The target is the eukaryotic ribosomal protein L35Ae: MATDRLYSKGRVLGYERAMRNQNPNTSLIQVEGVQTTKDAQFYLGKRIAYVYRAKREVNGSKIRVIWGRIARTHGTNGVVKARFRNNLPPKSFGASVRIVSSQGT

The starting binder is a 114-residue nanobody: QVQLQESGGGLVQAGGSLRLSCAASGSDADIDNSGWYRQAPGKQREFVAISHDGYTRQAGSVKGRFTISRDNAKNTVYLQMNSLEPEDTAVYYCNVLDRSNLYWGQGTQVTVSA

The site spans target strands carrying Arg11 to Tyr15, Leu28, Gln30, Val79 and Gly94, loops carrying Arg17 to Met19, Gln22, His74 to Asn77 and Phe93, and the helical Pro90 and Lys91. Numbering runs sequentially along each chain, without an antibody scheme. All structures and effects on binding here are computed, not measured. Each variant is compared with the parent, the best design up to that point. The first parent is the starting nanobody, which cannot be placed reliably on the target.

What happens to binding in the variant with Gln58Tyr in CDR2 and Ser100Gly in CDR3? It is predicted to go down. Neither this variant nor the parent has a trustworthy placement, so contacts cannot explain the difference, and the parent stays.

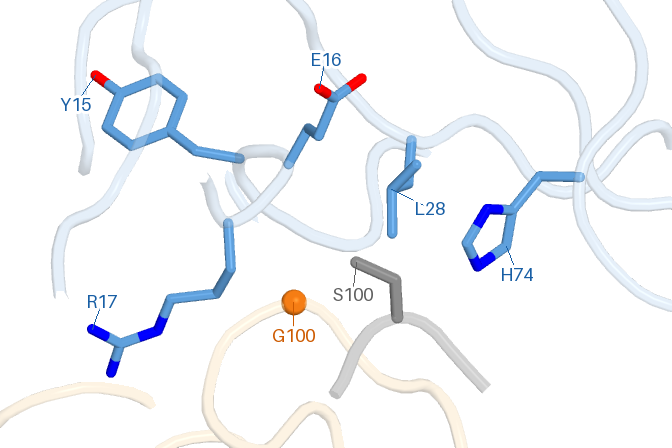
Ser100Gly near target Tyr15, Arg17 and His74, with the old side chain gray, the new one orange and target residues blue. Each close-up shows one of several predicted models, with close polar atoms joined by dashes; the text follows the consensus of the predictions, so the two can differ.

Does the variant with Asp32Tyr in CDR1 and Asn101Asp in CDR3 outperform the parent? Yes, it is predicted to bind better, and a definite binding arrangement emerges. Tyr32 lies against target Arg17. Asp101 rests on target Gly75 and Asn77 and hydrogen bonds to both backbone and side chains of Thr76 and Asn77. Aromatic rings stack well on arginine, and a carboxylate suits a loop offering hydrogen bond donors, so either substitution could be responsible. Both carry forward into the new parent.

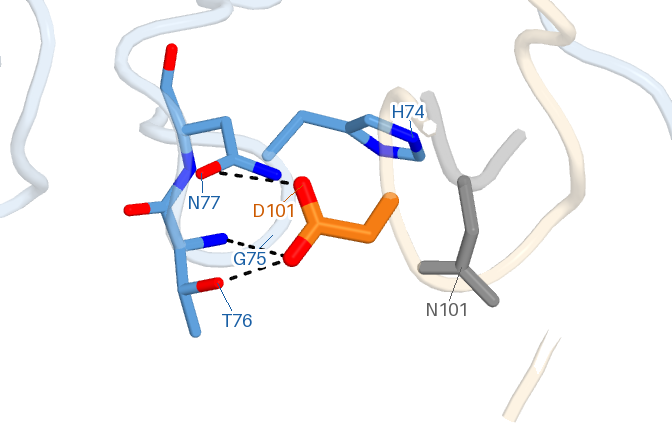
Asn101Asp beside the target loop from His74 to Asn77.

What happens if we go with Ser100Gly by itself? Predicted binding gets much weaker, and the nanobody loses its reliable placement. Ser100 only grazes target His74 and Gly75, so its contacts hardly account for the loss. Glycine may make CDR3 too flexible to hold the neighboring Asp101 in position.

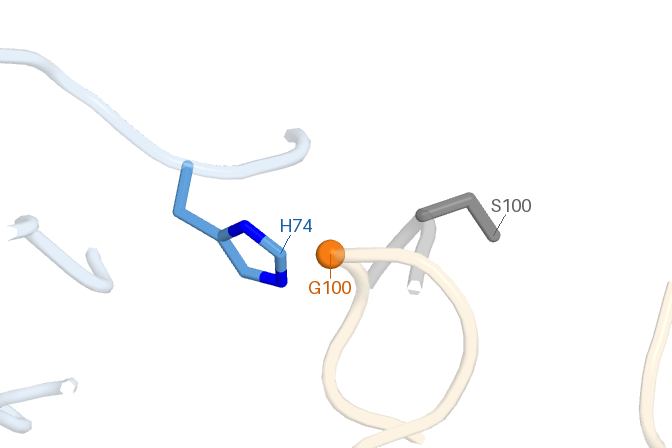
Ser100Gly near target His74, with the variant overlaid on the parent's pose.

If Leu97Ile and Asp101Ser, both in CDR3, were the only differences from the parent, would binding remain the same? No, it is expected to fall sharply, leaving no dependable model of the complex. In the parent, Leu97 nestles against target Leu13 and Leu28. Isoleucine branches closer to the backbone and may fit them poorly, while serine lacks the reach and charge that Asp101 brings to target Thr76 and Asn77. Their effects cannot be separated.

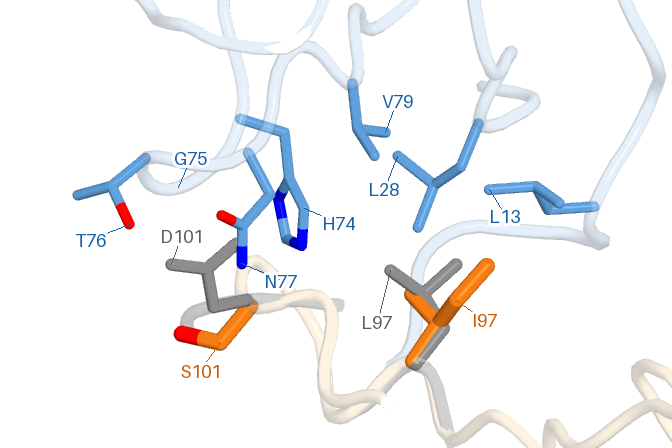
Leu97Ile and Asp101Ser overlaid on the parent's pose, with target Leu13, Leu28, Thr76 and Asn77.

What happens to binding in the variant with Tyr32Trp and, in CDR2, Arg57Asn? It likely goes up. Trp32 keeps the contact with target Arg17 and also reaches Gln22. Arg57 hydrogen bonds to the backbone of target Lys91 and leans on Gly94 and Ala95, whereas Asn57 bonds to the backbone of Phe93. The broader ring may help, as may removing a positive charge near a lysine. This variant becomes the parent, with both substitutions.

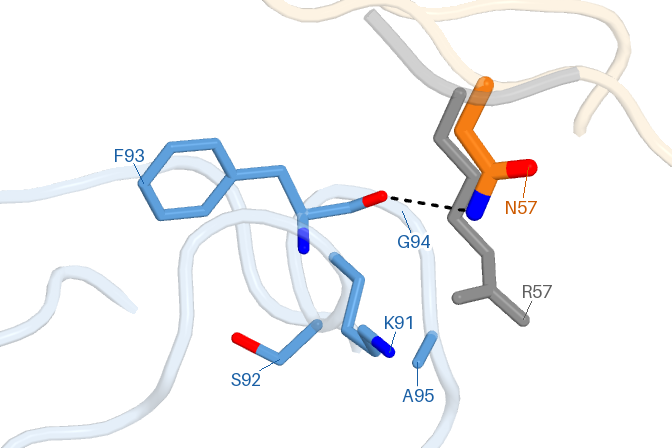
Arg57Asn beside the target stretch from Lys91 to Ala95.

Does the CDR3 variant Asp98Glu outperform the parent? No, it is predicted to underperform badly. Asp98 hydrogen bonds through its own backbone to target His74, but Glu98 merely brushes target Arg17, and binder Ser100 and Asp101 bond to His74 instead. Binder Tyr37, Tyr55 and Arg99 lose their respective contacts with target Gln30, Phe93 and Arg17. Since the charge is unchanged, the short aspartate probably matters for the shape of the loop.

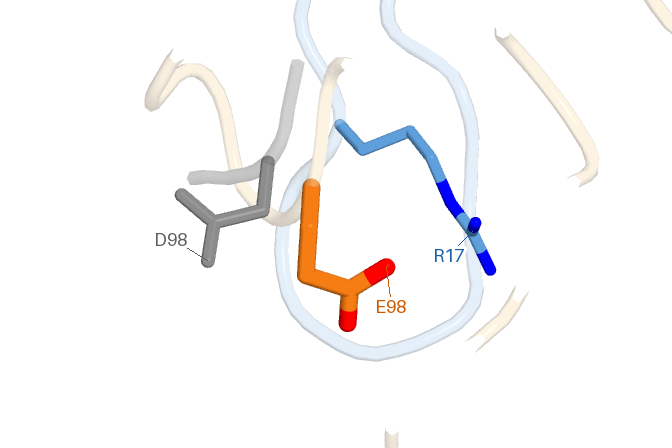
Asp98Glu with target Arg17.

What happens if we pair Ile50Tyr in CDR2 with Ser100Gly? Modelled binding drops steeply, and the placement becomes uncertain. In the parent, Ile50 fits against target Leu13 and Gly94, where a tyrosine could be too bulky. However, Ser100Gly alone was enough for such a loss in an earlier parent, so this says little about Tyr50.

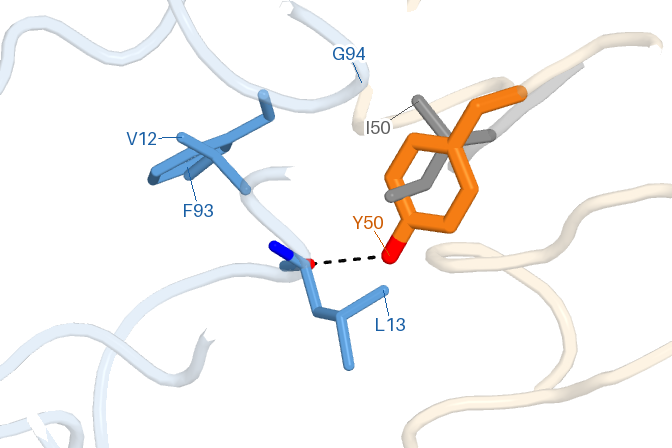
Ile50Tyr among target Val12, Leu13, Phe93 and Gly94.

If Tyr55Ala in CDR2 were the only difference, would binding remain the same? Yes, it is predicted to stay about level, and the parent is kept. Tyr55 covers target Pro90 and Phe93, while Ala55 makes no lasting contact. Binder Tyr37 and Arg99 also lose contacts, but binder His52 now meets target Tyr15, and Asn57 engages Pro90 and Lys91. These adjustments may make up for the missing ring.

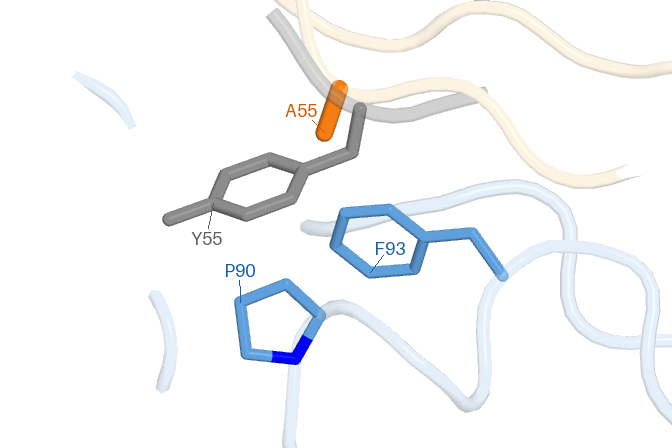
Tyr55Ala next to target Pro90 and Phe93.

What happens to binding in the Trp32Leu variant? It likely stays put, so the parent retains Trp32. Leucine only skims target Arg17 and gives up Gln22, while binder His52 gains a hydrogen bond to the backbone of target Tyr15. A large aromatic side chain therefore appears optional at position 32.

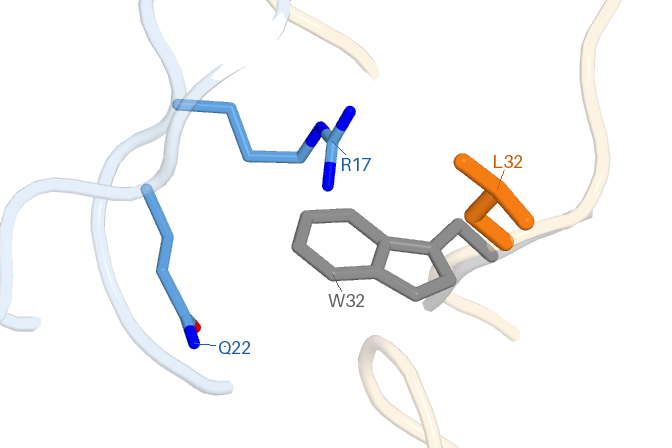
Trp32Leu alongside target Arg17 and Gln22.

Does the variant with Tyr55Leu and Asp98Leu outperform the parent? No, its predicted binding is weaker. Leu55 keeps target Pro90 but not Phe93, and Leu98 loses the bond to His74. CDR3 rearranges: Ser100 settles against target Leu28 and His74, Arg99 leaves Arg17 and Met19, and Asp101 loses a bond to Thr76. Because position 55 tolerates alanine, Asp98Leu is the likelier cause.

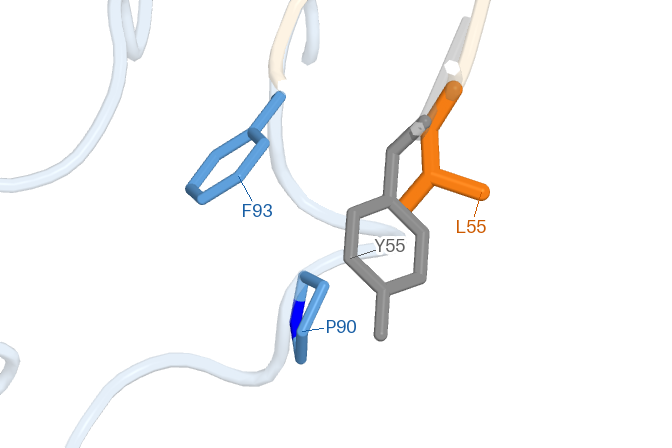
Tyr55Leu beside target Pro90 and Phe93.

What happens if we go with Leu97Asn and Asp101Gly? Binding is expected to weaken. Polar Asn97 makes only glancing contact with target Leu13, Leu28 and His74, a poor substitute for leucine against leucines. Gly101 just grazes target His74 and Gly75, and the hydrogen bonds to Thr76 and Asn77 vanish. Binder Arg99 also leaves target Arg17, although His52 picks up Tyr15. Either substitution could account for the decline.

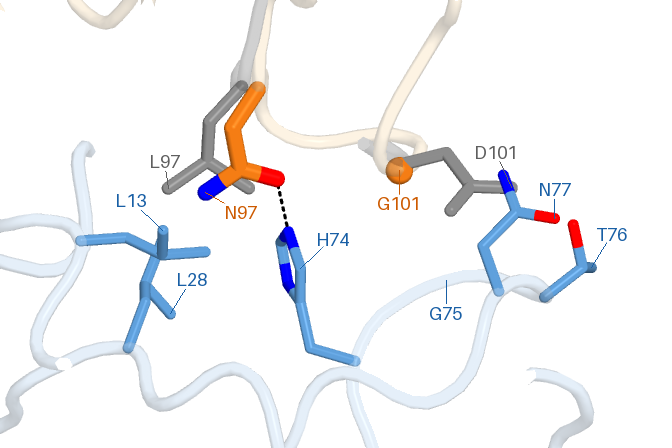
Leu97Asn and Asp101Gly with target Leu13, Leu28 and His74 to Asn77.

If Asp30Asn in CDR1 and Leu97Pro were the only differences, would binding remain the same? No, the prediction is a decrease. Neutral Asn30 cannot keep the salt bridge that Asp30 forms with target Arg17. Pro97 loses target Leu13 and scarcely reaches Leu28, and binder Tyr55 slips off target Phe93. Both a charge pair and a hydrophobic contact disappear, so neither can be singled out.

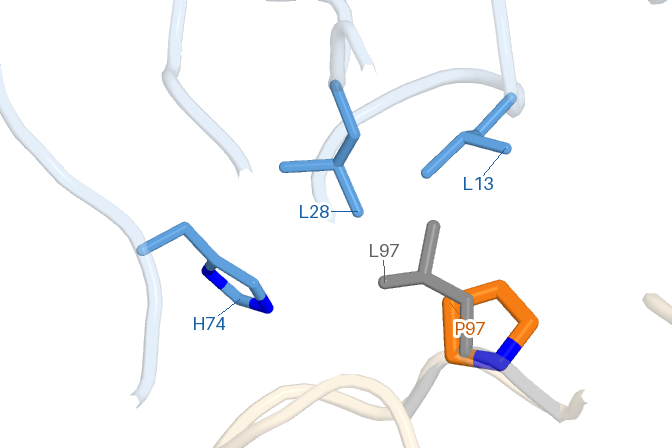
Leu97Pro near target Leu13, Leu28 and His74.

What happens to binding in the variant with Ile50Trp and Asp101Gln? It likely goes far down, with no credible placement remaining. Tryptophan may crowd the spot Ile50 occupies against target Leu13 and Gly94. Glutamine is longer than aspartate and uncharged, so it may not reproduce the bonds to target Thr76 and Asn77. Both explanations are plausible, and neither is isolated.

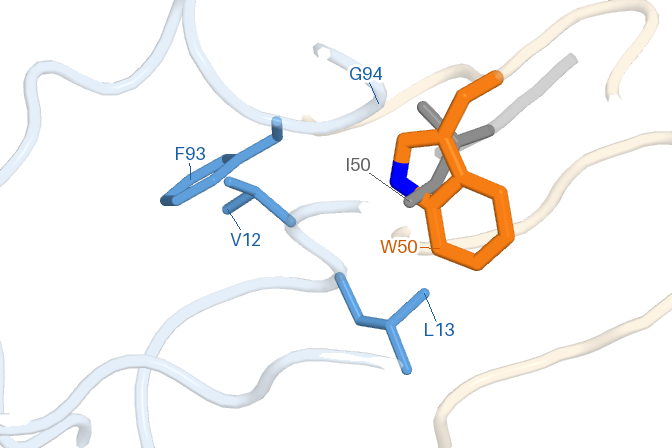
Ile50Trp facing target Val12, Leu13, Phe93 and Gly94.

Does the Asp101Trp variant outperform the parent? No, it is predicted to bind far more weakly. Trp101 still rests on target Gly75, but the hydrogen bonds to Thr76 and Asn77 are gone, as is the bond from binder Asp98 to target His74. As a lone substitution, it points directly to position 101: this loop seems to need a compact hydrogen bond acceptor, which extra surface cannot replace.

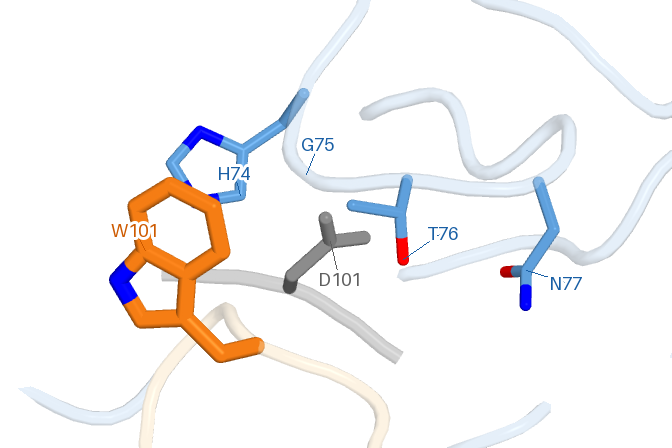
Asp101Trp at the target loop from His74 to Asn77.

What happens if we go with Asn57Tyr and Ser100Gln? Predicted binding gets weaker. Tyr57 trades the bond to the backbone of target Phe93 for bonds to those of Pro90 and Lys91, and lies against all three residues. Gln100 forms a backbone-to-backbone bond with target Gly75, while binder Ile50 loses target Gly94. The richer contacts do not explain the decline, though the larger side chains may nudge the nanobody out of its seat.

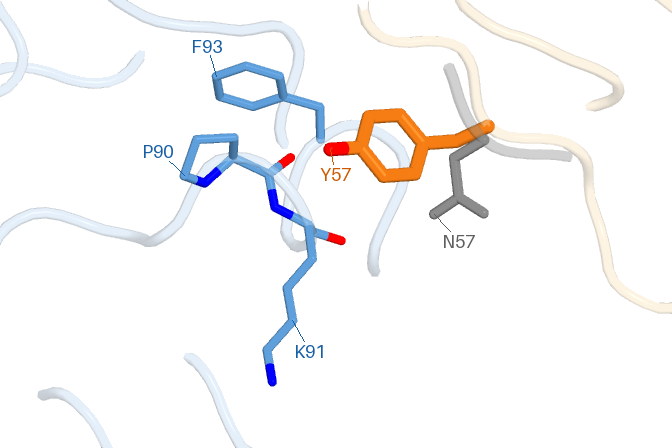
Asn57Tyr with target Pro90, Lys91 and Phe93.

If Asp98Phe were the only difference, would binding remain the same? No, it is expected to decrease. Phe98 finds no stable partner, and binder Arg99 takes over the backbone bond to target His74 while leaving Arg17 and Met19. Binder Asp101 no longer rests on target Thr76, and new contacts from Ser100 to target Leu28 and His52 to target Tyr15 apparently do not compensate. As with glutamate and leucine, replacing Asp98 seems to shift the whole loop.

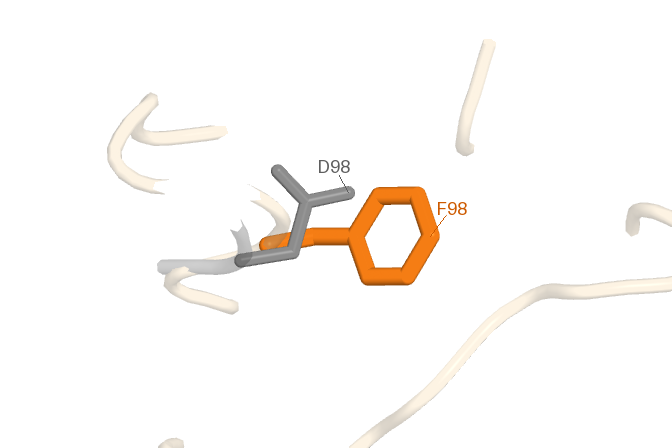
Asp98Phe, with no target residue close enough to be drawn.

What happens to binding in the variant with Trp32Leu and Asn33Phe, both in CDR1? It likely plummets, and the nanobody can no longer be positioned with confidence. In the parent, Asn33 hydrogen bonds to the backbone of target Leu13, which a phenylalanine side chain cannot do. Since Trp32Leu alone changes little, Asn33Phe is the probable cause, through the lost bond or added bulk.

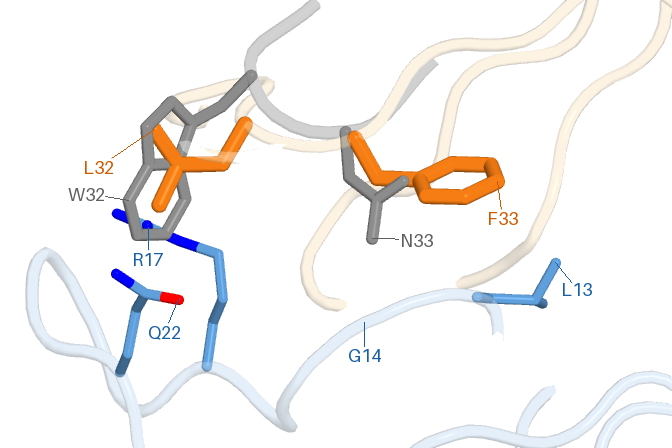
Trp32Leu and Asn33Phe near target Leu13, Gly14, Arg17 and Gln22.

Does the variant with Asp30Glu and Asn33Lys outperform the parent? No, its modelled binding is much poorer, without a reliable placement. Glu30 retains the charge that pairs with target Arg17, though at a different reach. Lys33 puts a long, positive side chain near that arginine, in place of the short amide bonded to the Leu13 backbone. Position 33 is again the stronger suspect, but Glu30 may contribute.

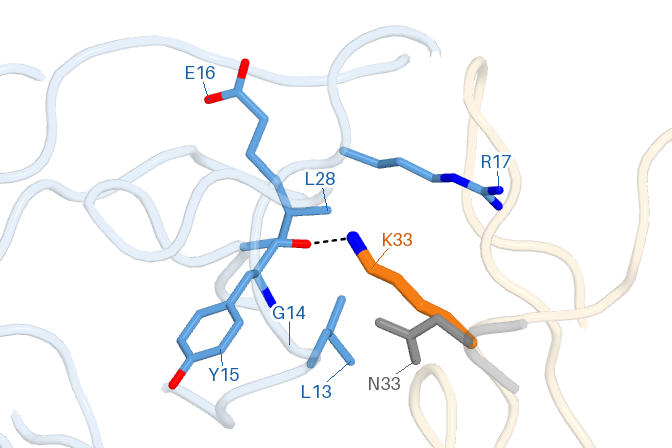
Asn33Lys beside target Leu13 to Arg17 and Leu28.

What happens if we go with His52Tyr in CDR2? Binding is predicted to improve. His52 lies against target Gly14 and Phe93 and hydrogen bonds to Gln22. Tyr52 preserves all of this and adds target Tyr15, probably because the larger ring fills the space better while its hydroxyl supplies a polar partner. Binder Arg99 loses target Arg17 and Met19, which suggests those contacts are dispensable. The substitution is kept.

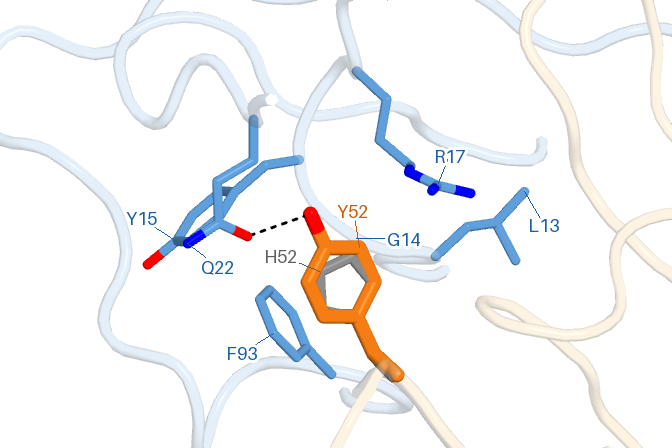
His52Tyr among target Gly14, Tyr15, Gln22 and Phe93.

This variant is the best overall, with a confidently modelled interface and far better predicted binding than the start. It carries Asp32Trp, His52Tyr, Arg57Asn and Asn101Asp, giving the sequence: QVQLQESGGGLVQAGGSLRLSCAASGSDADIWNSGWYRQAPGKQREFVAISYDGYTNQAGSVKGRFTISRDNAKNTVYLQMNSLEPEDTAVYYCNVLDRSDLYWGQGTQVTVSA

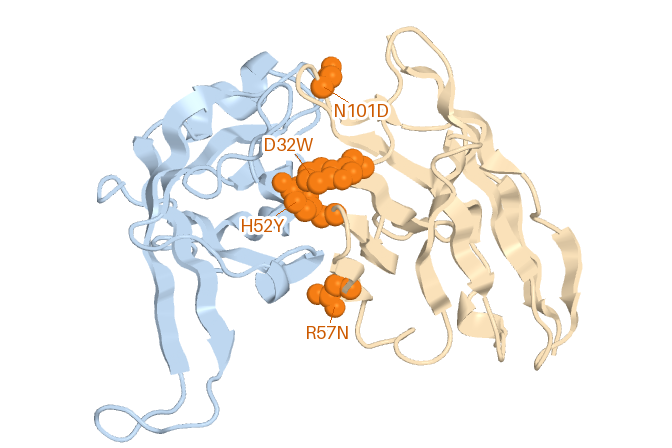
The whole final complex, with the target pale blue, the binder pale orange and side chains that differ from the start as orange spheres.

Against this target, the predictions favor a CDR3 with short polar residues fitted to the target's His74 to Asn77 loop. Asp101 bonds to Thr76 and Asn77, while Asp98 and Ser100 engage His74 and Gly75 through their backbones and probably hold the loop in shape. Single substitutions support all three positions. Beside them, binder Leu102 bonds to target Asn77 and touches Val79.

Around target Leu13, the predictions favor moderately sized hydrophobic side chains, Ile50 and Leu97, plus the small amide of Asn33, although these were only changed in pairs. Framework Phe47, never varied, covers target Arg11 and Gly94. Position 52 suits an aromatic ring with a polar tip, reaching target Tyr15, Phe93 and Gln22. The favored design also keeps Asp30 opposite target Arg17 and Asn57 at the Phe93 backbone, while positions 32 and 55 can give up their rings at little predicted cost.

The models argue against glycine at position 100, replacing either aspartate at 98 or 101 and, less certainly, adding bulk at 33, 50 or 57. On this surface they favor a precise fit over simply making more contact.